Student: What is the target, and where does the binder sit?

Tutor: It is an ArsR family transcriptional regulator from Actinomycetota, possibly a single domain of it. The binder, an antibody Fv, covers a patch of helices and neighboring loops. All structures and outcomes here are computed, with none measured experimentally.

Student: The target sequence is: MTTAIAALTDDHCRALAKVAERPRRHDRLVVDLSDDLPGAGATDRGAEALVWLDAHGLASGPSSALGVWQLTSRGRAMLGQVQSRVGGQ

The starting Fv, numbered sequentially along each chain, is: VH: EVQLVESGPGLVQPSQSLSITCTVSGFSPKYTIVHWVRQSPGKGLEWLGVIFWNGSTEYNAAFISRLSITKDNSKSQVFFKMNSLQPNDTAVYYCDRKDMNSYYFDYWGQGTLVTVSA VL: DVLMTQSPLSLPVSLGDQASISCRSSQTDGGGDGNELVEWYLQKPGQSPKLLIYKVSNRAYGVPDRFSGSGSGTDFTLKISRVEAEDLGVYYCFQVNFDGYTFGGGTKLEIK

Predicted complex (target, then binder):
């Protein structure tokens, strides 16, 4: 499954960055991500964004031996593109 | 409306297996996470395990050798199986789901009493 | 090993009293500064547990402001400023930490 940068929402981009910061268990990550998301429904949107990243092969978490989230190689590459786009604009 | 309903056997003989079905309705299966908790007179609430949206599970270390949690997304059902029951496994068994707005246990089933004969 | 130590186990009160329940975790969840993943539940007889407090100090929807949570690191407290009859039951703390998901042993709030 190939995911283009144009398919990412702002919530997806924030979730990518949050996963990259450090390893965290799912429950910790949802709370920390939701604190960064503006607007109503931040917890639901944060959880949905993480599920989306997992489904699209950009990150994984609950299935690891330690249960911590981390980016895949594709996820790291995608984050780099997102950060270059924001920095260039 | 969000609902979780446990369906279990009531009475179990020693050394038998326990099977409980949790039927979940009223929320998206995309990020459904279901926890299992039991309550006994001797130990109060005990967390038993969790199943995540992708089928991954985590179990309380004290139960990992005899506990299996699975699901069927098409039926919105989660299945709890625990082997080798003994009388001290007599408890009310709950499935519960965290509220998506605050990520805490907010949606509990009514519980199902399981009695293991002495 | 005990991962969440809750005290007292029984707390007899008169209606209108202040009540205080303590919970200590064997380790932090890495949150810090009062943003740990600690929850408080009340279970009344014949009912399922009901969430009172999440993330240390946030009241769940519909929970009266006489309930307050506080703490950080490994030490957490639930306070009830004026106990009412509807508050009687068993209180449980709960934490997600490095070791996983853990309930405290419970505190029975009961009339003297």
């Amino acid at each position: 499954m190939t995911t283009a940068i144009a398919a990412l929402t702002d919530d997806h981009c924030r979730a990518l960055a949050k996963v990259a910061e450090r390893p965290r268990r799912h429950d910790r990550l949802v709370v920390d991500l939701s604190d960064d998301l503006p607007g109503a429904g931040a917890t639901d949107r944060g959880a949905e964004a993480l599920v989306w990243l997992d489904a699209h092969g950009l990150a994984s978490g609950p299935s690891s031996a330690l249960g911590v989230w981390q980016l895949t190689s594709r996820g790291r590459a995608m984050l780099g593109q997102v950060q270059s786009r924001v920095g260039g604009q | 409306e969000v609902q979780l309903v446990e369906s279990g056997p009531g009475l179990v003989q020693p050394s038998q297996s326990l099977s409980i079905t949790c039927t979940v309705s009223g929320f998206s299966p995309k990020y459904t996470i279901v926890h299992w908790v039991r309550q006994s007179p001797g130990k109060g609430l005990e967390w038993l395990g969790v199943i995540f949206w992708n089928g991954s599970t985590e179990y309380n270390a004290a139960f990992i050798s005899r506990l299996s949690i699975t699901k069927d997304n098409s039926k919105s059902q989660v299945f709890f199986k625990m082997n080798s029951l003994q009388p001290n496994d007599t408890a009310v068994y709950y499935c519960d789901r965290k509220d998506m707005n605050s990520y805490y246990f907010d949606y509990w089933g009514q519980g199902t009493l399981v009695t293991v004969s002495a | 090993d005990v991962l969440m130590t809750q005290s007292p186990l029984s707390l007899p009160v008169s209606l209108g009293d202040q009540a205080s329940i303590s919970c200590r975790s064997s380790q932090t969840d890495g949150g810090g500064d009062g943003n740990e993943l600690v929850e408080w539940y009340l279970q009344k007889p014949g009912q399922s547990p009901k969430l009172l407090i999440y993330k240390v100090s946030n009241r769940a929807y519909g929970v009266p402001d006489r309930f307050s949570g506080s703490g950080s690191g490994t030490d957490f407290t639930l306070k009830i400023s004026r106990v009412e009859a509807e508050d009687l039951g068993v209180y449980y703390c709960f934490q997600v930490n490095f070791d996983g998901y853990t309930f405290g042993g419970g505190t029975k709030l009961e009339i003297k």

What holds them together?

Tutor: Heavy-chain W53 lies against target H26, V51, P62 and W69. Salt bridges join heavy-chain E58 to target R25, heavy-chain K98 to target D27, and light-chain D29 to target R28. Each candidate is compared with the parent, the best design so far.

Student: What happens with light-chain L37H and Y101W?

Tutor: The calculation strongly disfavors them. In the parent, L37 rests against target D27 and R28, and Y101 hydrogen-bonds to D27. Histidine is more polar than leucine, and tryptophan lacks tyrosine's hydroxyl, so either could disturb this patch. The candidate has no reliable pose to check that against.

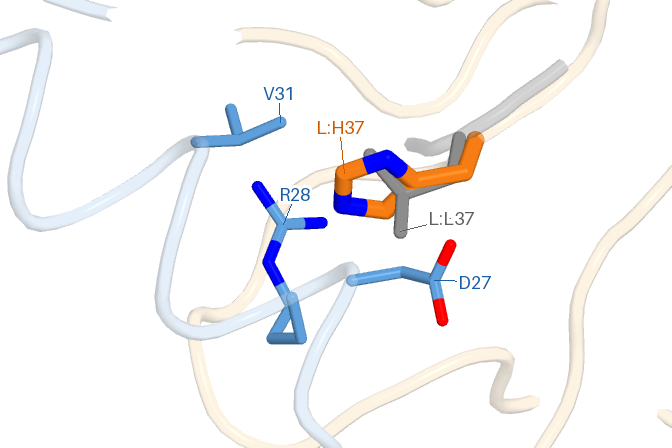
Light-chain L37H overlaid near target D27, R28 and V31, with the old side chain gray, the new one orange and target residues blue. Throughout, dashed lines are the polar contacts of just the one model drawn; a bond that most other predictions lack is treated as absent in the text.

Student: And light-chain L37N with K55Y?

Tutor: This pair is also heavily disfavored, with no dependable placement. K55 lies against target V31 in the parent. Tyrosine replaces its flexible, charged chain with a rigid ring, while asparagine removes the hydrophobic surface of L37. Either might be responsible.

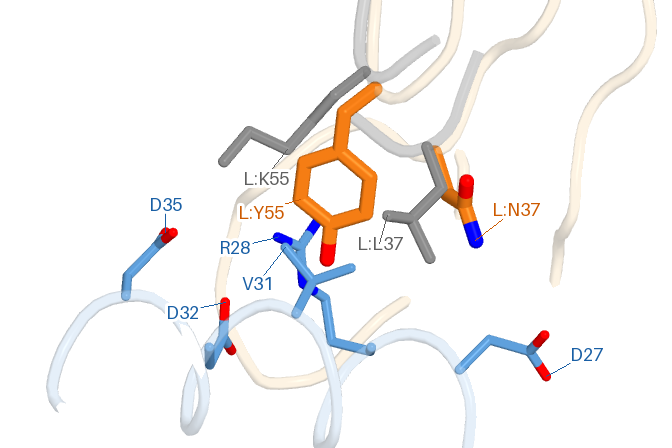
Light-chain L37N and K55Y overlaid near target D27, R28 and V31.

Student: How about heavy-chain N101L and Y103R?

Tutor: They are disfavored by a wide margin. The parent's N101 only grazes target T43 and D44, but Y103 packs against target V30 and T43. Arginine may be a poor substitute for that ring, though the new pose is too uncertain to tell.

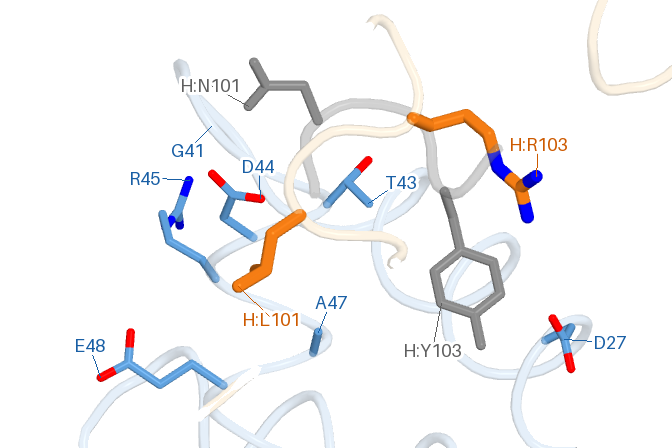
Heavy-chain N101L and Y103R overlaid near target D27, T43 and D44.

Student: What about light-chain D29E with L37N?

Tutor: The calculation strongly disfavors this too, and cannot settle on a pose. Glutamate keeps the charge that pairs D29 with target R28, but lengthens the side chain. Polar replacements for L37 keep appearing in poor candidates, suggesting that its packing matters, although each comes with another change.

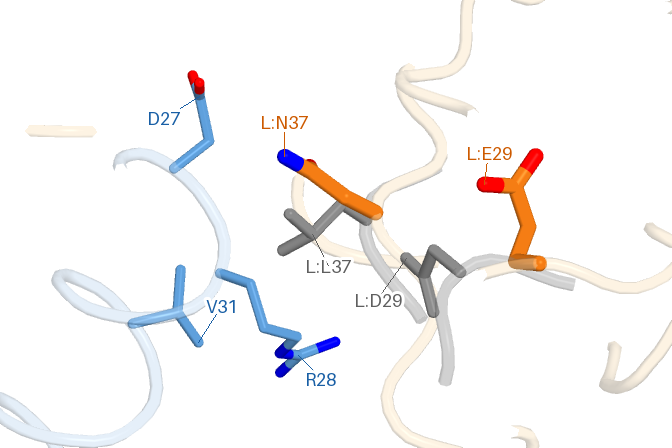
Light-chain D29E and L37N overlaid near target D27, R28 and V31.

Student: How do heavy-chain I33V and M100L fare?

Tutor: They are plainly disfavored. In the parent, I33 just brushes target H26, and M100 skims target T43, D44 and A47. Both changes stay hydrophobic, yet no reliable pose emerges. These faint contacts do not explain the result.

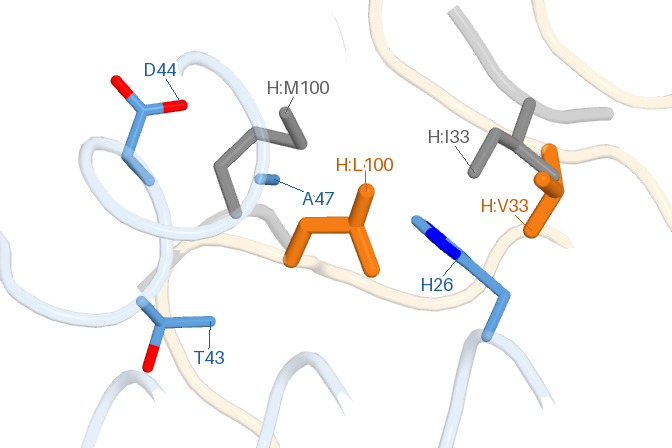
Heavy-chain I33V and M100L with target H26, T43, D44 and A47.

Student: And heavy-chain S102K with light-chain F98Q?

Tutor: The calculation favors this candidate, and it becomes the parent. Light-chain F98 hardly reaches target R25, whereas Q98 hydrogen-bonds to the backbone of target P23 and, through its own backbone, to R25. Heavy-chain K102 grazes target T43 much as serine does, and also brushes D44. Heavy-chain Y103 loses its packing on target V30. A polar residue may suit the loop around R25, but neither change is isolated.

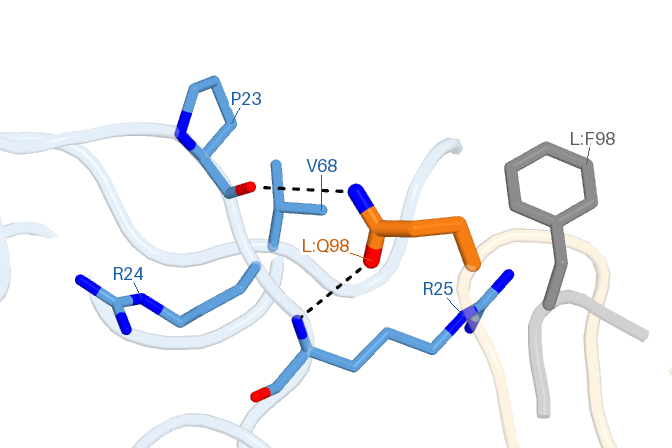
Light-chain F98Q with target P23, R24 and R25.

Student: What follows from heavy-chain E58K and light-chain N35S?

Tutor: The pair is sharply disfavored and cannot be placed with confidence. E58K puts a positive charge where the parent has a salt bridge to target R25, which would be expected to repel. N35 makes a backbone hydrogen bond to target R28 and also bonds to target D35, which the shorter serine may not reach.

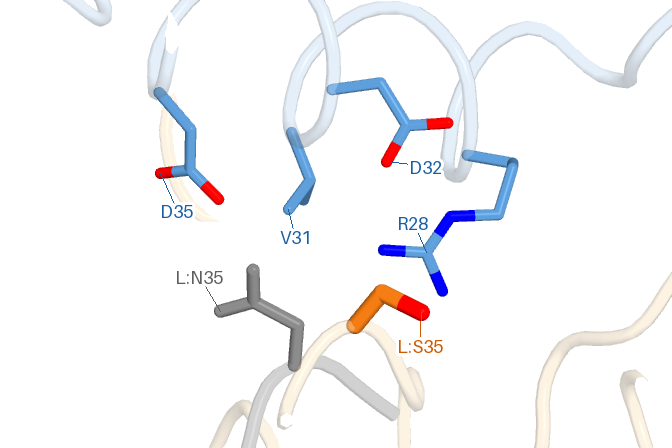
Light-chain N35S overlaid near target R28 and D35.

Student: What about light-chain N35T and G100Y?

Tutor: Again the calculation strongly disfavors the candidate, leaving its pose unresolved. Threonine branches near the backbone and may not reproduce the bonds from N35 to target R28 and D35. G100 has only glancing contact with target R25, but tyrosine there could crowd the interface or strain the loop.

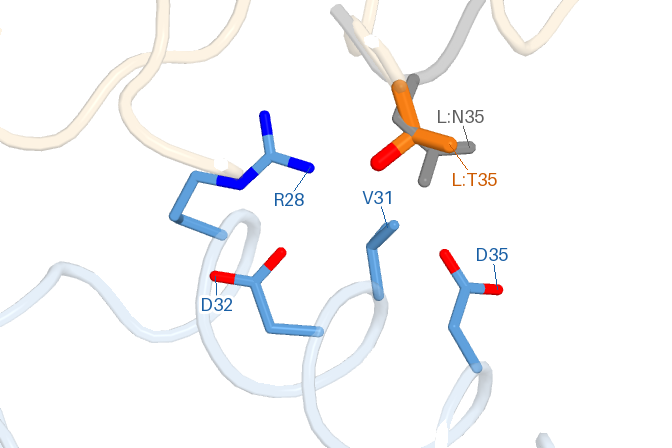
Light-chain N35T overlaid near target R28 and D35.

Student: And heavy-chain T57A with Y103Q?

Tutor: These are disfavored by a large margin. In the parent, Y103 both packs against target T43 and hydrogen-bonds to it, while Q103 keeps no stable contact. Position 57 has no lasting contact either way, so losing the tyrosine is the likelier cause.

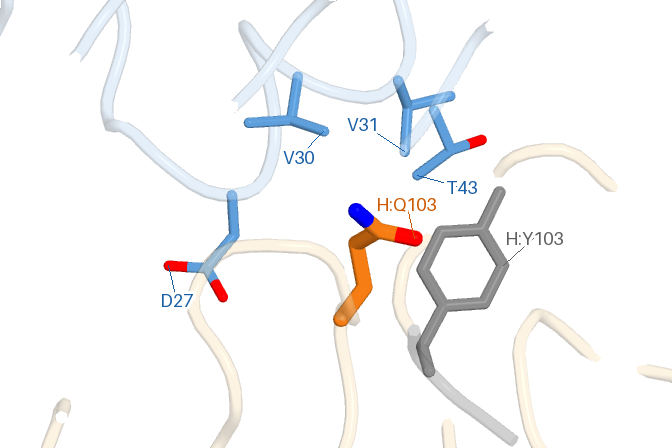
Heavy-chain Y103Q overlaid near target D27, V30, V31 and T43.

Student: How does heavy-chain Y103N do with light-chain N35Q?

Tutor: It is clearly disfavored. N103 leaves target T43 for D27, packing against it and forming hydrogen bonds that include one to its backbone. Q35 retains the backbone bond to target R28 but loses the bond to D35. The new bonds apparently do not make up for the lost contacts.

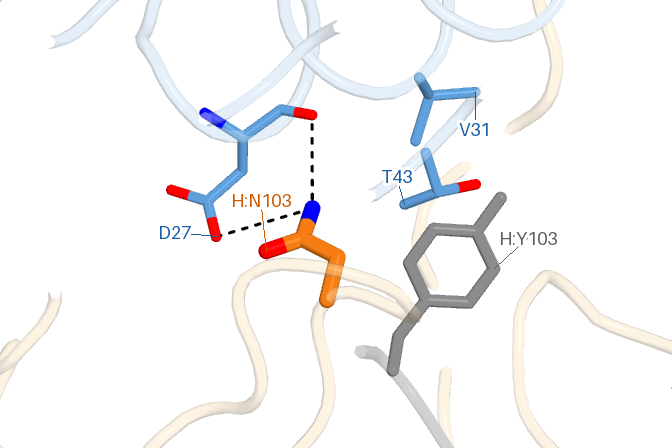
Heavy-chain Y103N with target D27, V31 and T43.

Student: What about heavy-chain N54D and E58S?

Tutor: The calculation heavily disfavors them and offers no trustworthy pose. The parent's N54 hydrogen-bonds to target D54, and aspartate would set one acid against another. Serine removes the charge that pairs E58 with target R25. Both are plausible costs.

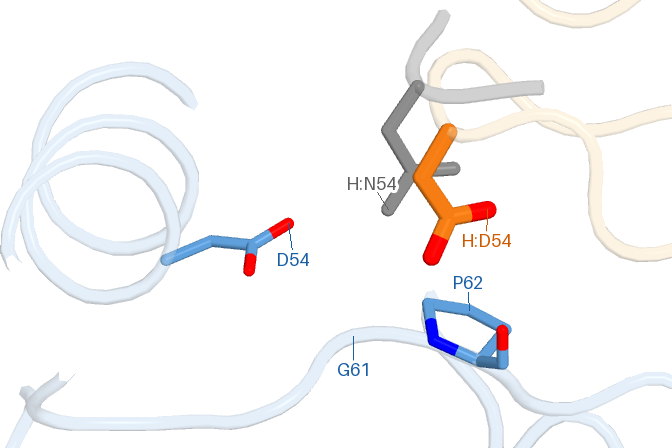
Heavy-chain N54D with target D54, G61 and P62.

Student: And heavy-chain Y31R with M100I?

Tutor: This candidate is strongly favored and becomes the parent. Y31 has no consistent contact in the preceding design, while R31 forms salt bridges with target D44 and E48. Position 100 shifts from packing on target D27 to packing on A47, E48 and V51, and its backbone hydrogen-bonds to target H26. Light-chain Y101 also gains packing on target R25, although heavy-chain D99 comes close to the like-charged target D44. Arginine seems to match the acidic pair and isoleucine the nonpolar surface beside it, but their shares cannot be separated.

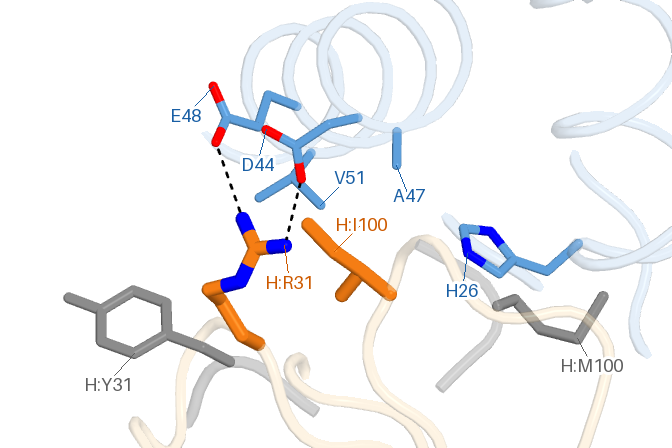
Heavy-chain Y31R and M100I overlaid near target H26, D44, A47, E48 and V51.

Student: What do heavy-chain I100D and light-chain G31Y do?

Tutor: They are strongly disfavored by the calculation. D100 loses the packing and backbone bond of isoleucine and only skims target T43, D44 and A47, probably a poor neighborhood for another acid. Light-chain Y31 gains packing on target R24 and R28 and a bond to the R25 backbone, where glycine merely brushes R28. Light-chain D33 adds salt bridges to target R22 and R28, but light-chain N35 and Q98 lose their hydrogen bonds. The gains seem too small to cover the losses.

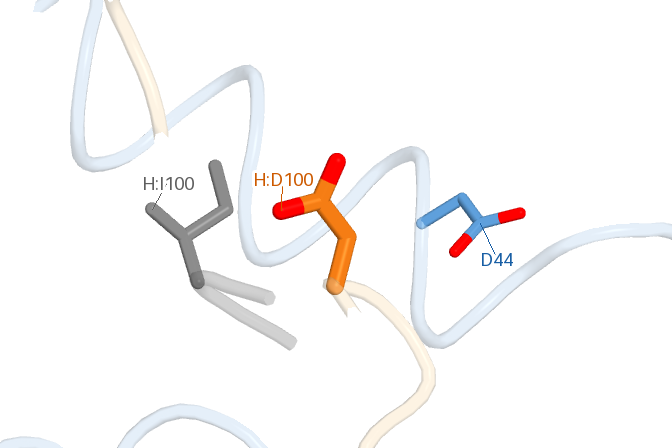
Heavy-chain I100D overlaid near target D44.

Student: How about heavy-chain K102T and light-chain G30K?

Tutor: The calculation is about neutral, so the parent stays. Lysine and threonine at 102 both just graze target D27. G30 brushes target R22 and R28, while K30 has no persistent contact. Light-chain D33 gains salt bridges to target K18 and R22 but nears target D32, so those effects may cancel. The lysine at 102 appears dispensable.

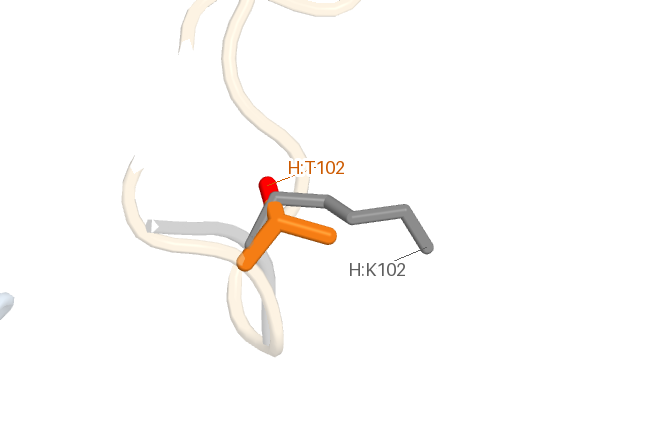
Heavy-chain K102T, with no target residue close enough to be drawn.

Student: And heavy-chain I100M with light-chain Q98F?

Tutor: Restoring these starting residues is plainly disfavored. M100 keeps the backbone bond to target H26 and the packing on A47 and V51, but loses E48. F98 keeps the backbone bond to target R25, and heavy-chain D99 no longer sits close to target D44. Isoleucine may fit more snugly, though the contacts explain little and either reversal could matter.

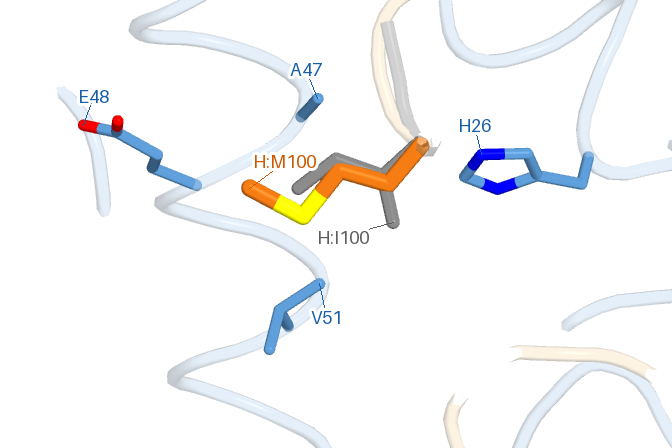
Heavy-chain I100M with target H26, A47, E48 and V51.

Student: Which design comes out best?

Tutor: The one carrying heavy-chain Y31R, M100I and S102K with light-chain F98Q. It is strongly favored over the start, and its predicted interface is confident.

Its sequence is: VH: EVQLVESGPGLVQPSQSLSITCTVSGFSPKRTIVHWVRQSPGKGLEWLGVIFWNGSTEYNAAFISRLSITKDNSKSQVFFKMNSLQPNDTAVYYCDRKDINKYYFDYWGQGTLVTVSA VL: DVLMTQSPLSLPVSLGDQASISCRSSQTDGGGDGNELVEWYLQKPGQSPKLLIYKVSNRAYGVPDRFSGSGSGTDFTLKISRVEAEDLGVYYCFQVNQDGYTFGGGTKLEIK

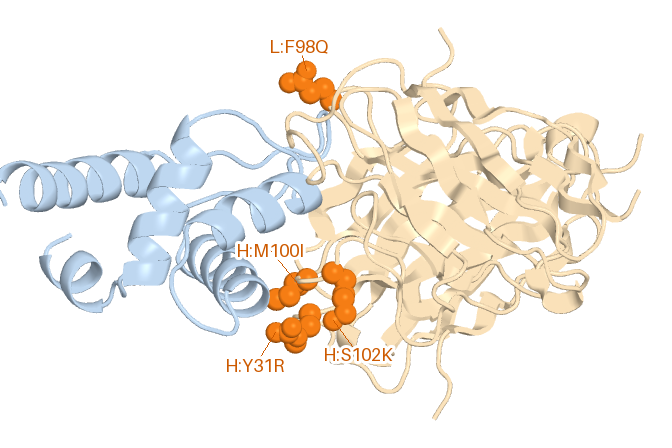
The final complex, with the target pale blue, the binder pale orange and side chains that differ from the start as orange spheres.

Student: What does this target want from a binder?

Tutor: The predictions favor matched charges around hydrophobic packing, though the paired changes leave individual preferences as inferences. On the heavy chain, that means R31 facing target D44 and E48, E58 facing target R25, K98 facing target D27, and a neutral N54 bonding to target D54. W53 covers target H26, V51, P62 and W69, and I100 lies against A47, E48 and V51. Position 103 does best as tyrosine, which ends up against target V31.

On the light chain, the predictions favor keeping hydrophobic L37 against target D27 and R28, D29 paired with R28, N35 bonding to R28 and D35, Y101 bonding to D27, and glutamine at 98 beside R25.

They argue against acids at heavy-chain 54 or 100, removing the acid at heavy-chain 58, polar replacements for light-chain L37, and trading established contacts for new ones at the edge.